Student: How does a binder grip a surface where greasy side chains and aromatic rings lie among charges and exposed backbone? My target is a MoaD/ThiS family protein from the TACK group, and my binder is a nanobody, numbered sequentially rather than by an antibody scheme.

Target: MKKVIIRFVSVFAEKLGNERIVELDDNATLNDLIKLISRELEDVKTKGLIYVNYRFPEEGQFLNDGDVVLIMPLYAGG

Starting nanobody: EVQLVESGGGLVQPGGSLRLSCAASGFRFSSYYSGWFRQAPGQEREFVAAIRSPFDWDDYSDSAEGRFTISRDNAKNTVYLQMNSLKPEDTGVYFCARIDGGPGGSPEFVWGQGTQVTVSS

Modelled complex:
């Protein structure tokens, strides 16, 4: 099992909290993580961008223990 | 030097079509989020479309949905906006953007110079 930290920013943080620790299988990918929380993300009703360790994610990217997944709005509030 | 160069704008009649292109240098579109925004005179720049690869979706404003299609050609390092069924309210300067995230969680944009689209009878 791995522990991954999700950091939510702006409107995502307001609705979902600033941070969440998620335990995942050793072979989990970013898409697996997003599927787990997809309903909550849809409920925020805004467009989001996703980064892993503050970098643009690769297609099929695996997540490692201690990885930080940042979820932020596509539109900056200013 | 990072640069974005838009092209393909012009004058078109209502109901017509245009294809905008955005060629990048100094970075690869395959490694960033990217999109199109537009600005009419006296208005703020507004979102039109974004590619959110590697996820299996693209995103559109309400006004663009069903009429515009965003796409990317990685070999040419170019992003496109196919605009169909154009309306006078689509008139404006169209900007390509590279979209990046910073540690503070606010998106950072790199803009092109824009290409004018005019829809008029």
């Amino acid at each position: 099992m791995k522990k991954v930290i999700i950091r939510f920013v702006s409107v995502f943080a307001e609705k979902l909290g600033n941070e969440r620790i998620v335990e995942l299988d050793d072979n989990a990918t970013l898409n697996d993580l997003i599927k787990l929380i997809s309903r909550e993300l849809e409920d925020v009703k805004t467009k989001g961008l996703i980064y892993v360790n503050y970098r643009f994610p690769e297609e099929g990217q695996f997540l490692n223990d201690g990885d930080v997944v940042l979820i932020m709005p596509l539109y900056a509030g200013g | 030097e990072v640069q974005l160069v838009e092209s393909g704008g012009g004058l078109v009649q209502p109901g017509g079509s245009l294809r905008l292109s955005c060629a990048a240098s100094g970075f690869r579109f395959s490694s960033y989020y990217s999109g199109w925004f537009r600005q009419a005179p006296g208005q703020e720049r507004e979102f039109v479309a974004a590619i959110r690869s590697p996820f299996d979706w693209d995103d559109y404003s309400d006004s663009a949905e069903g009429r515009f299609t965003i796409s990317r050609d990685n070999a040419k390092n170019t992003v496109y906006l196919q605009m169909n069924s154009l309306k006078p309210e689509d008139t404006g300067v169209y900007f390509c953007a590279r979209i990046d995230g910073g540690p503070g969680g606010s998106p950072e944009f790199v803009w092109g110079q824009g290409t004018q689209v005019t829809v008029s009878s």

Tutor: It has to cover nonpolar surface while giving buried polar groups a partner. All structures here, and all verdicts on binding, are computed rather than measured. Initially, binder Tyr33 in CDR1 lies against target Leu49, Ile50, Tyr51 and Phe56 and hydrogen-bonds to the Ile50 backbone. CDR2 covers the area around target Pro57, while CDR3 and framework Phe47 meet target Leu74 and Tyr75.

Student: Assume D58T+G105L is introduced. Is binding predicted to drop?

Tutor: Yes, it is predicted to drop. Binder Asp58 in CDR2 has no stable contact, and Gly105 in CDR3 only grazes target Val9 and Met72. The mutant cannot be placed reliably, so contacts offer no explanation. The starting design remains the parent, the one we build on.

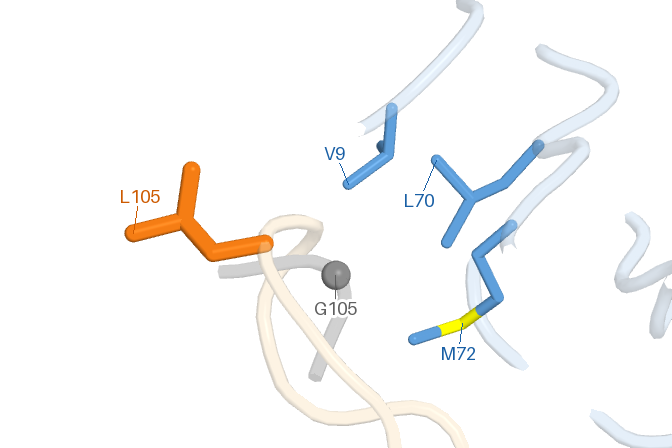
G105L beside target Val9, Leu70 and Met72, with the old side chain gray, the new one orange and target residues blue. In every panel, a dashed line is a polar contact in that particular model; some don't hold up in repeat predictions, and the text doesn't count them.

Student: Is D58T+G101L beneficial, detrimental or neutral?

Tutor: Beneficial, by prediction, and it becomes the parent. In CDR3, Leu101 keeps glycine's backbone hydrogen bond to target Tyr51 and adds side-chain contact with target Tyr51, Tyr54, Leu70 and Met72. Binder position 58 still has no steady partner, and Phe55 loses target Ile50. Covering that nonpolar patch plausibly helps, though the two mutations are not separated.

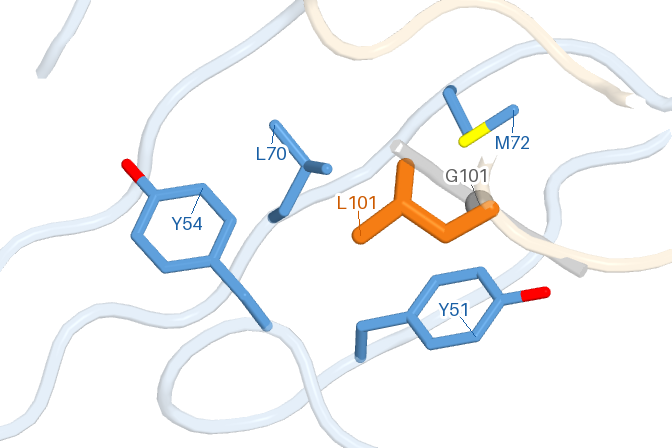
G101L with target Tyr51, Tyr54, Leu70 and Met72.

Student: Before I order R52S+S53L, does it hurt binding?

Tutor: No, it is predicted to be essentially neutral, so the parent stays. In CDR2, Arg52's hydrogen bond to the target Gly48 backbone gives way to a faint touch, and position 53 loses target Phe56. Binder Pro54 also leaves target Glu58 and Glu59, and binder Phe109 leaves target Tyr75. The contacts don't explain why these losses are tolerated.

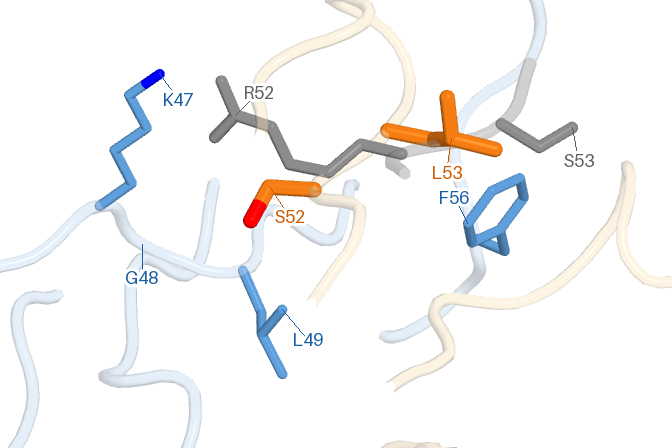
R52S+S53L with target Lys47, Gly48, Leu49 and Phe56.

Student: How should G105L rank against the parent?

Tutor: Above it in predicted binding, so it is carried forward. Where glycine skims target Val9 and Met72, leucine settles against target Val9, Tyr54 and Leu70. This design differs from the first mutant only by binder Leu101, which also meets target Tyr54 and Leu70. I infer that Leu105 needs its fellow leucine to help seat the loop.

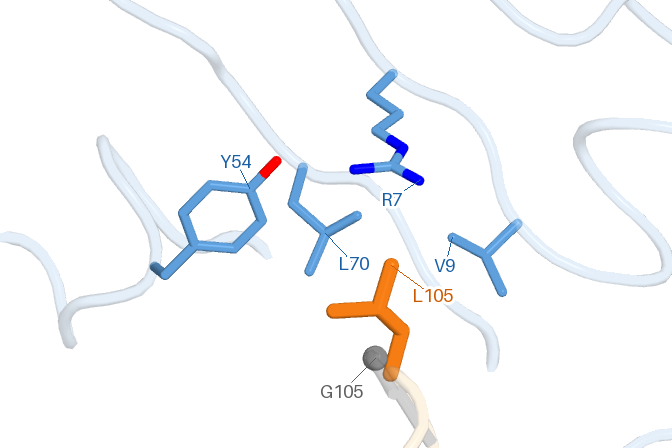
G105L with target Arg7, Val9, Tyr54 and Leu70.

Student: Frankly, is S31M+P54N bad news for binding?

Tutor: No, the prediction is neutral news, and neither is kept. CDR1 position 31 brushes target Phe56 either way. Binder Pro54 rests against target Phe56, Pro57, Glu58 and Glu59, whereas Asn54 holds nothing steadily. Binder Ile99 gains target Leu49, which may partly compensate.

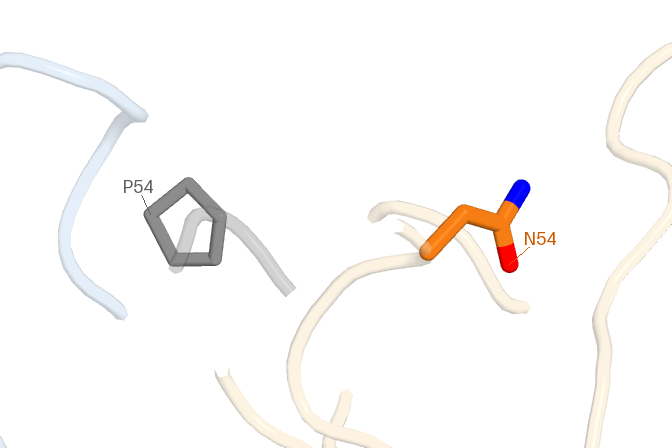
P54N, with the old binder laid onto the new pose and no target residue close enough to draw.

Student: How would F55S+L105W change the interaction?

Tutor: It would be expected to weaken it, so the parent stands. Binder Trp105 reaches the same target residues as leucine. Ser55 trades phenylalanine's contact with target Leu30 and Pro57 for a backbone hydrogen bond to target Glu59, and binder Pro54 loses target Phe56, Pro57 and Glu58. Looser CDR2 packing is a likely cause, but tryptophan's bulk could contribute.

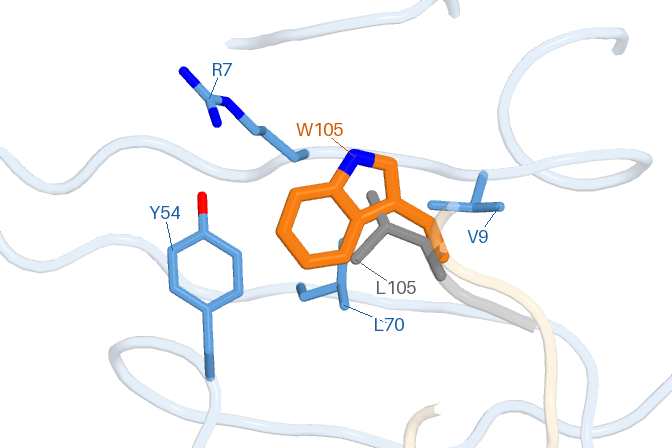
L105W with target Arg7, Val9, Tyr54 and Leu70.

Student: Suppose we introduce Y32L+Y33F. Does predicted binding fall?

Tutor: Yes, steeply, and no trustworthy pose remains. Binder Tyr32 only skims target Phe56, whereas Tyr33 is closely engaged. Phenylalanine keeps the ring but lacks the hydroxyl for bonding to the target Ile50 backbone. That loss is my suspect, although Y32L may share the blame.

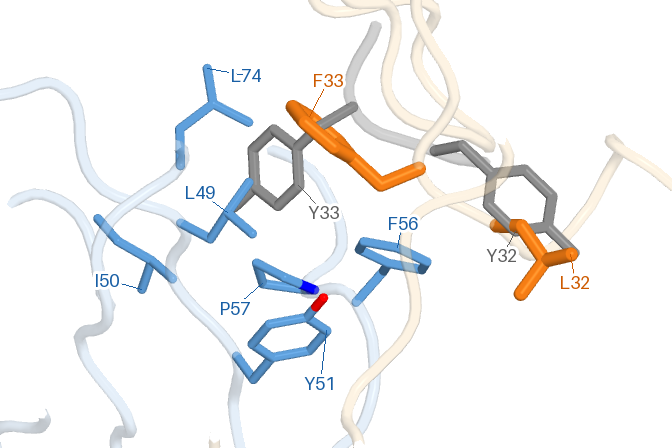
Y32L+Y33F with target Leu49, Ile50, Tyr51, Phe56, Pro57 and Leu74.

Student: Choose a label for I99V+L105I: beneficial, detrimental or neutral.

Tutor: Detrimental, as modelled. In CDR3, Val99 still meets target Leu74, and Ile105 still meets target Val9, Tyr54 and Leu70, so the contacts don't account for it. A shorter side chain at 99, or branching nearer the backbone at 105, might fit less snugly.

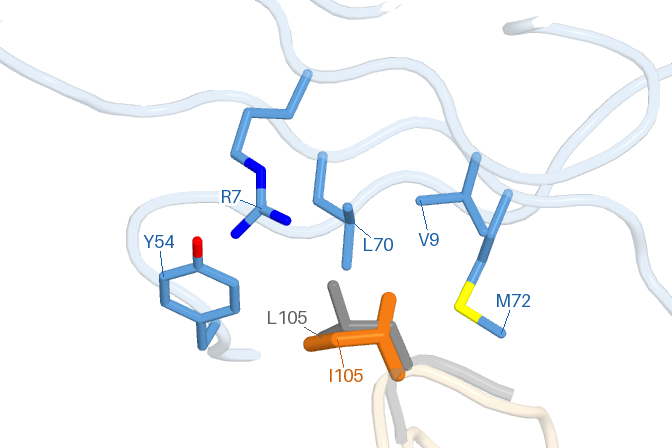
L105I with target Arg7, Val9, Tyr54, Leu70 and Met72.

Student: Before Y33R+S106R goes on my order sheet, does binding suffer?

Tutor: Yes, predicted binding suffers badly, and the mutant has no dependable placement. Binder Ser106 makes only slight contact with target Met72, while Tyr33 covers a largely nonpolar patch. Putting a flexible, charged arginine on that patch is probably costly, though either mutation could do harm.

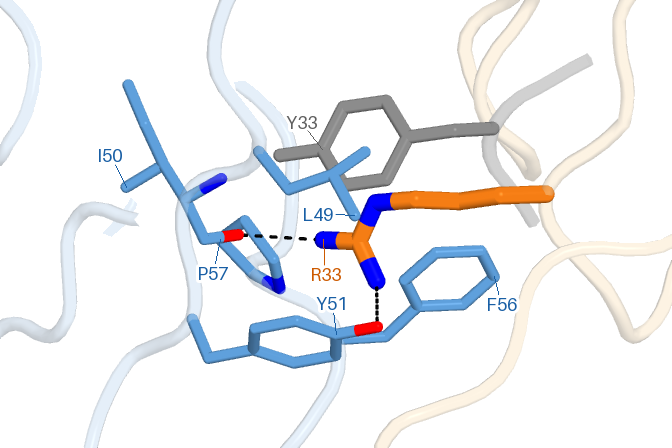
Y33R with target Leu49, Ile50, Tyr51, Phe56 and Pro57.

Student: Where does S53Q+L105Y rank against the parent?

Tutor: About level in the prediction, so the parent is unchanged. Binder Gln53 grazes target Phe56 as serine does, and Tyr105 retains leucine's contacts with target Val9, Tyr54 and Leu70. Position 105 apparently has room for a ring, with no evident advantage in this pairing.

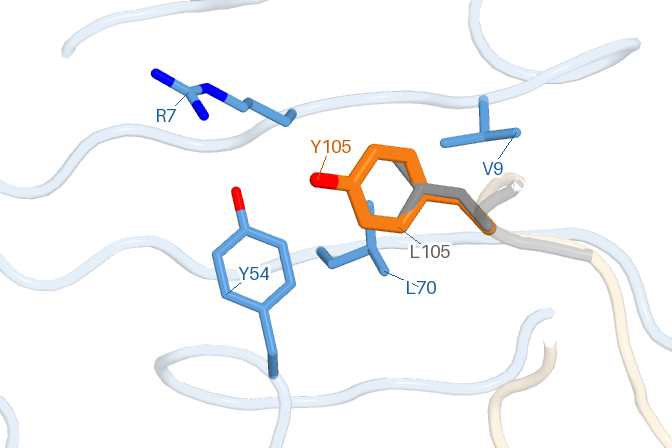
L105Y with target Arg7, Val9, Tyr54 and Leu70.

Student: Plainly, is D100W bad news?

Tutor: Yes, computed binding falls sharply, leaving no credible pose. Binder Asp100 hardly reaches target Tyr51, so lost contact explains little. It sits between Ile99 and Leu101 in CDR3, and replacing a small acid with a bulky ring may disturb the loop that presents them.

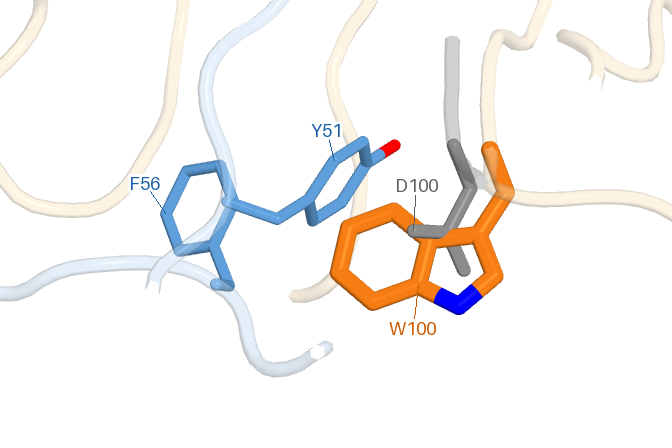
D100W with target Tyr51 and Phe56.

Student: What would Y33M+D59Q do to the interaction?

Tutor: It is predicted to weaken it greatly, with the pose left uncertain. Binder Asp59 in CDR2 only brushes target Lys47. Methionine at 33 is nonpolar but offers neither tyrosine's flat ring nor its hydrogen bond to target Ile50. Greasiness alone seems insufficient, with the caveat that D59Q comes along.

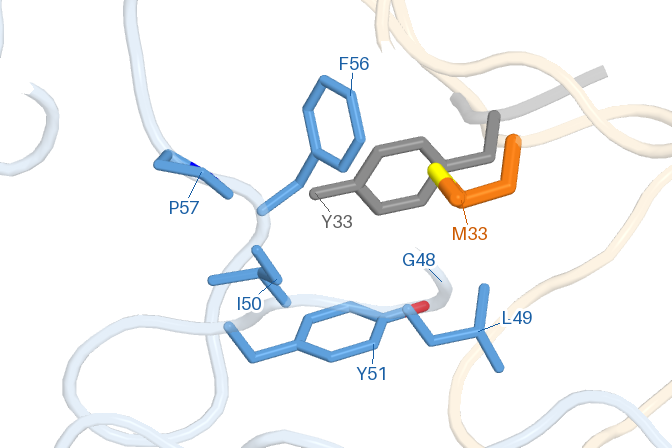
Y33M with target Gly48, Leu49, Ile50, Tyr51, Phe56 and Pro57.

Student: Assume R52A is introduced. Is binding predicted to drop?

Tutor: No, it is predicted to rise, making this the parent. The binder gives up arginine's hydrogen bond to the target Gly48 backbone, and Ala52 nestles against target Phe56. Binder Thr58 gains a backbone hydrogen bond to target Lys47, and binder Asp59 bonds to that lysine's backbone. Removing a long side chain may let CDR2 settle closer. Serine is also small and brings no gain, but it is more polar and comes with S53L.

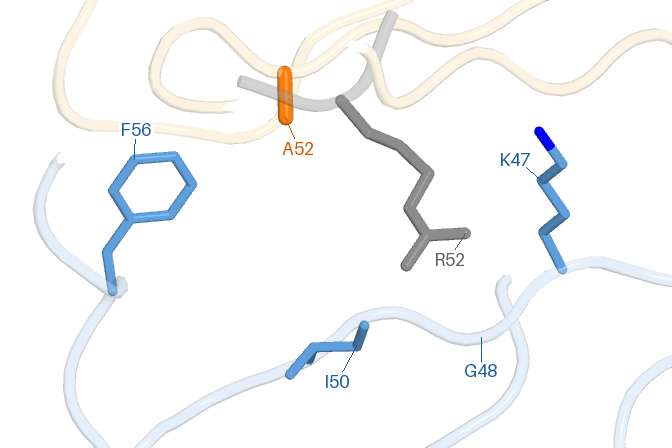
R52A with target Lys47, Gly48, Ile50 and Phe56.

Student: Which label fits R28T+F55L: beneficial, detrimental or neutral?

Tutor: Neutral, by prediction, and it is not adopted. Position 28 in CDR1 has no lasting target contact with either side chain. Binder Leu55 lies against target Pro57 just as phenylalanine does, suggesting that this contact needs no aromatic ring.

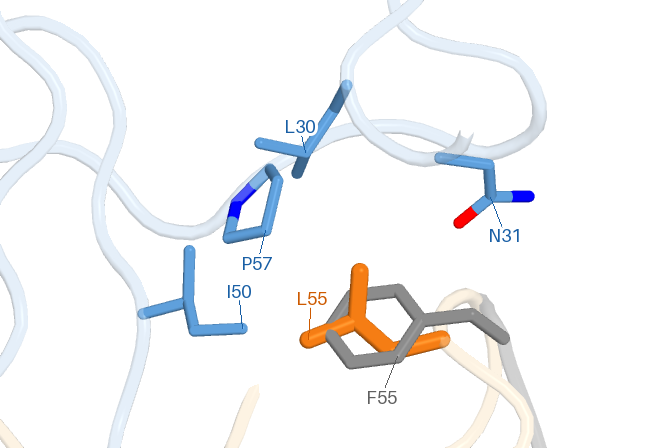
F55L with target Leu30, Asn31, Ile50 and Pro57.

Student: Before I order S53D+F55L, does it hurt binding?

Tutor: No, it is predicted to help, and it becomes the parent. Binder position 53 shifts its light touch from target Phe56 to Glu59, and position 55 moves from target Pro57 to Leu30 and Asn31 on a helix. Binder Phe37 loses target Leu74, and Pro54 loses target Glu59. Since F55L gives no gain beside R28T, Asp53 may reposition the loop for leucine. Direct attraction to target Glu59 is unlikely, as both are acids.

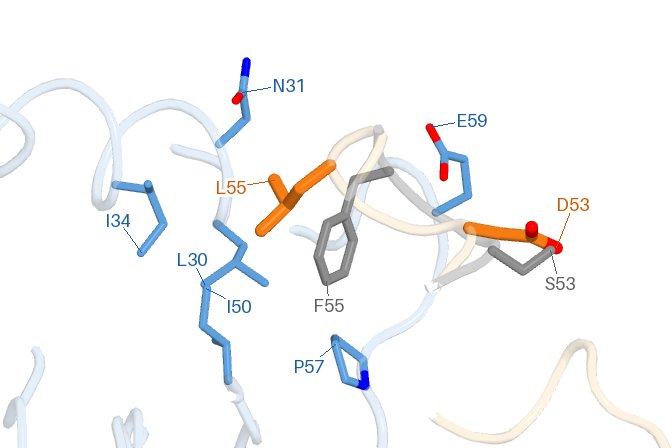
S53D+F55L with target Leu30, Asn31, Ile34, Ile50, Pro57 and Glu59.

Student: How does D53I rank against the parent?

Tutor: Far below it in predicted binding. Ile53 loses aspartate's slight contact with target Glu59, binder Pro54 loses target Pro57 and Glu58, and binder Leu55 loses target Asn31. That suggests position 53 shapes the loop. Leucine and glutamine are tolerated there in earlier paired mutants, so the trouble may be isoleucine's branching or this parent's reliance on aspartate.

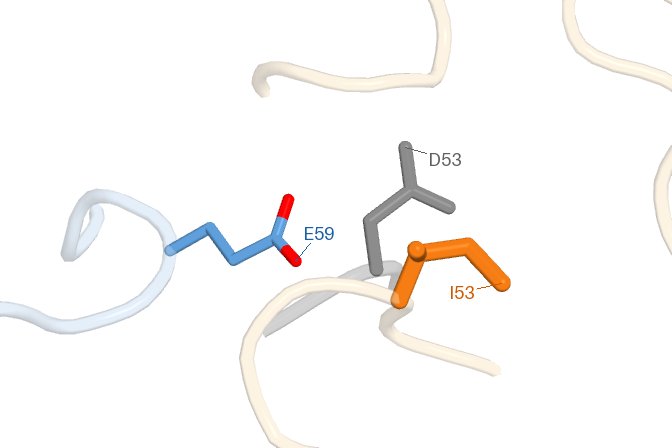
D53I with target Glu59.

Student: Candidly, is Y33I bad news?

Tutor: Yes, predicted binding plunges, and no convincing pose emerges. Here binder Tyr33 changes alone, so the loss belongs to that position. Isoleucine presumably cannot match the ring's spread across target Leu49, Ile50, Tyr51 and Phe56, and its side chain cannot hydrogen-bond.

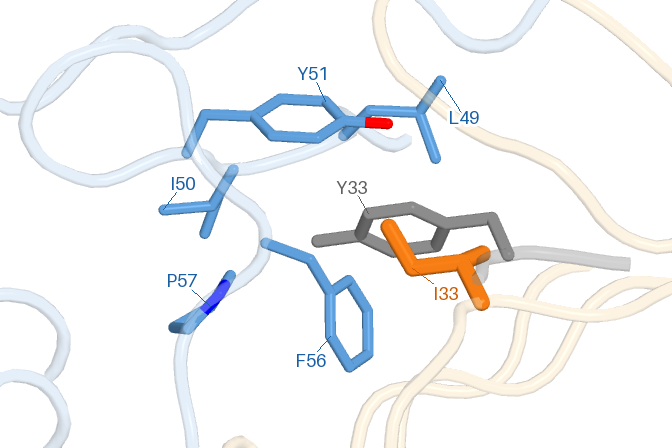
Y33I with target Leu49, Ile50, Tyr51, Phe56 and Pro57.

Student: How would S106I change the interaction?

Tutor: It is expected to weaken it, so the parent stays. Serine and isoleucine both merely skim target Met72, leaving the drop unexplained by contacts. Perhaps a branched, greasy side chain constrains CDR3 without burying useful surface.

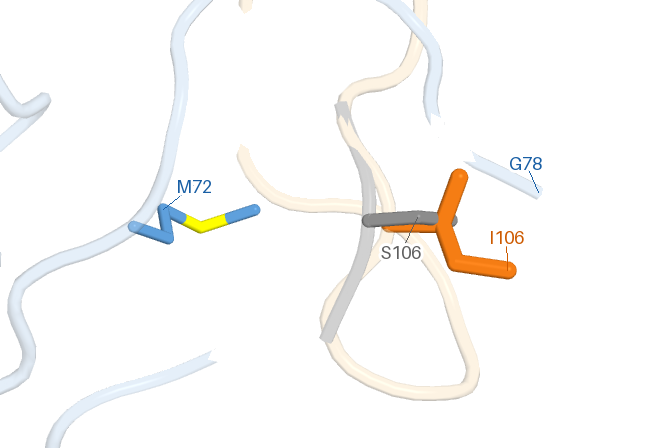
S106I with target Met72 and Gly78.

Student: Which design comes out best overall?

Tutor: The one carrying R52A+S53D+F55L+D58T+G101L+G105L. Its predicted binding is far better than the starting design's, and its interface is modelled with confidence.

Final nanobody: EVQLVESGGGLVQPGGSLRLSCAASGFRFSSYYSGWFRQAPGQEREFVAAIADPLDWTDYSDSAEGRFTISRDNAKNTVYLQMNSLKPEDTGVYFCARIDLGPGLSPEFVWGQGTQVTVSS

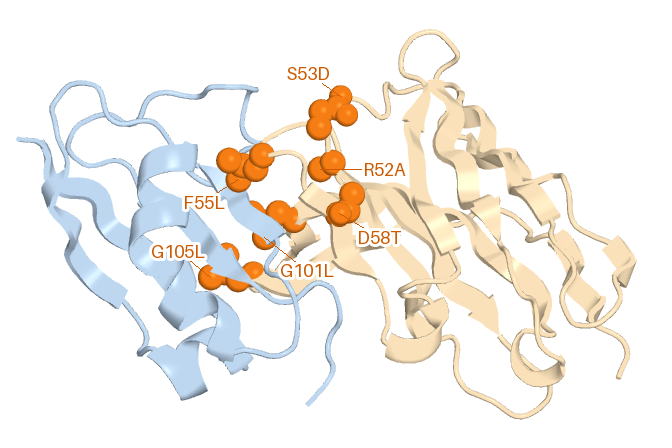
The whole final complex, with the target pale blue, the binder pale orange and side chains that differ from the start as orange spheres.

Student: So what does this target want from a binder?

Tutor: The predictions favor tyrosine at binder position 33, combining a ring against target Leu49, Ile50, Tyr51 and Phe56 with a hydrogen bond to the target backbone. In CDR3 they favor leucines at 101 and 105, together covering target Val9, Tyr51, Tyr54, Leu70 and Met72. Nonpolar binder Phe47, Ile99 and Pro107 surround target Leu74.

In CDR2 they favor a small alanine at 52, and aspartate at 53 paired with leucine at 55, which reaches the target helix. Binder Trp57, Thr58 and Asp59 hold the loop around target Lys47, with Trp57 hydrogen-bonding to the target Gly48 backbone. Binder Pro54 also contacts the target but appears replaceable.

They argue against replacing binder Tyr33, or putting tryptophan at 100 or isoleucine at 53 or 106, and against the pairs F55S+L105W and I99V+L105I. Added nonpolar bulk is favored where it fits onto nonpolar target surface, while small polar residues that scarcely meet the target deserve caution, since they may keep the loops in shape.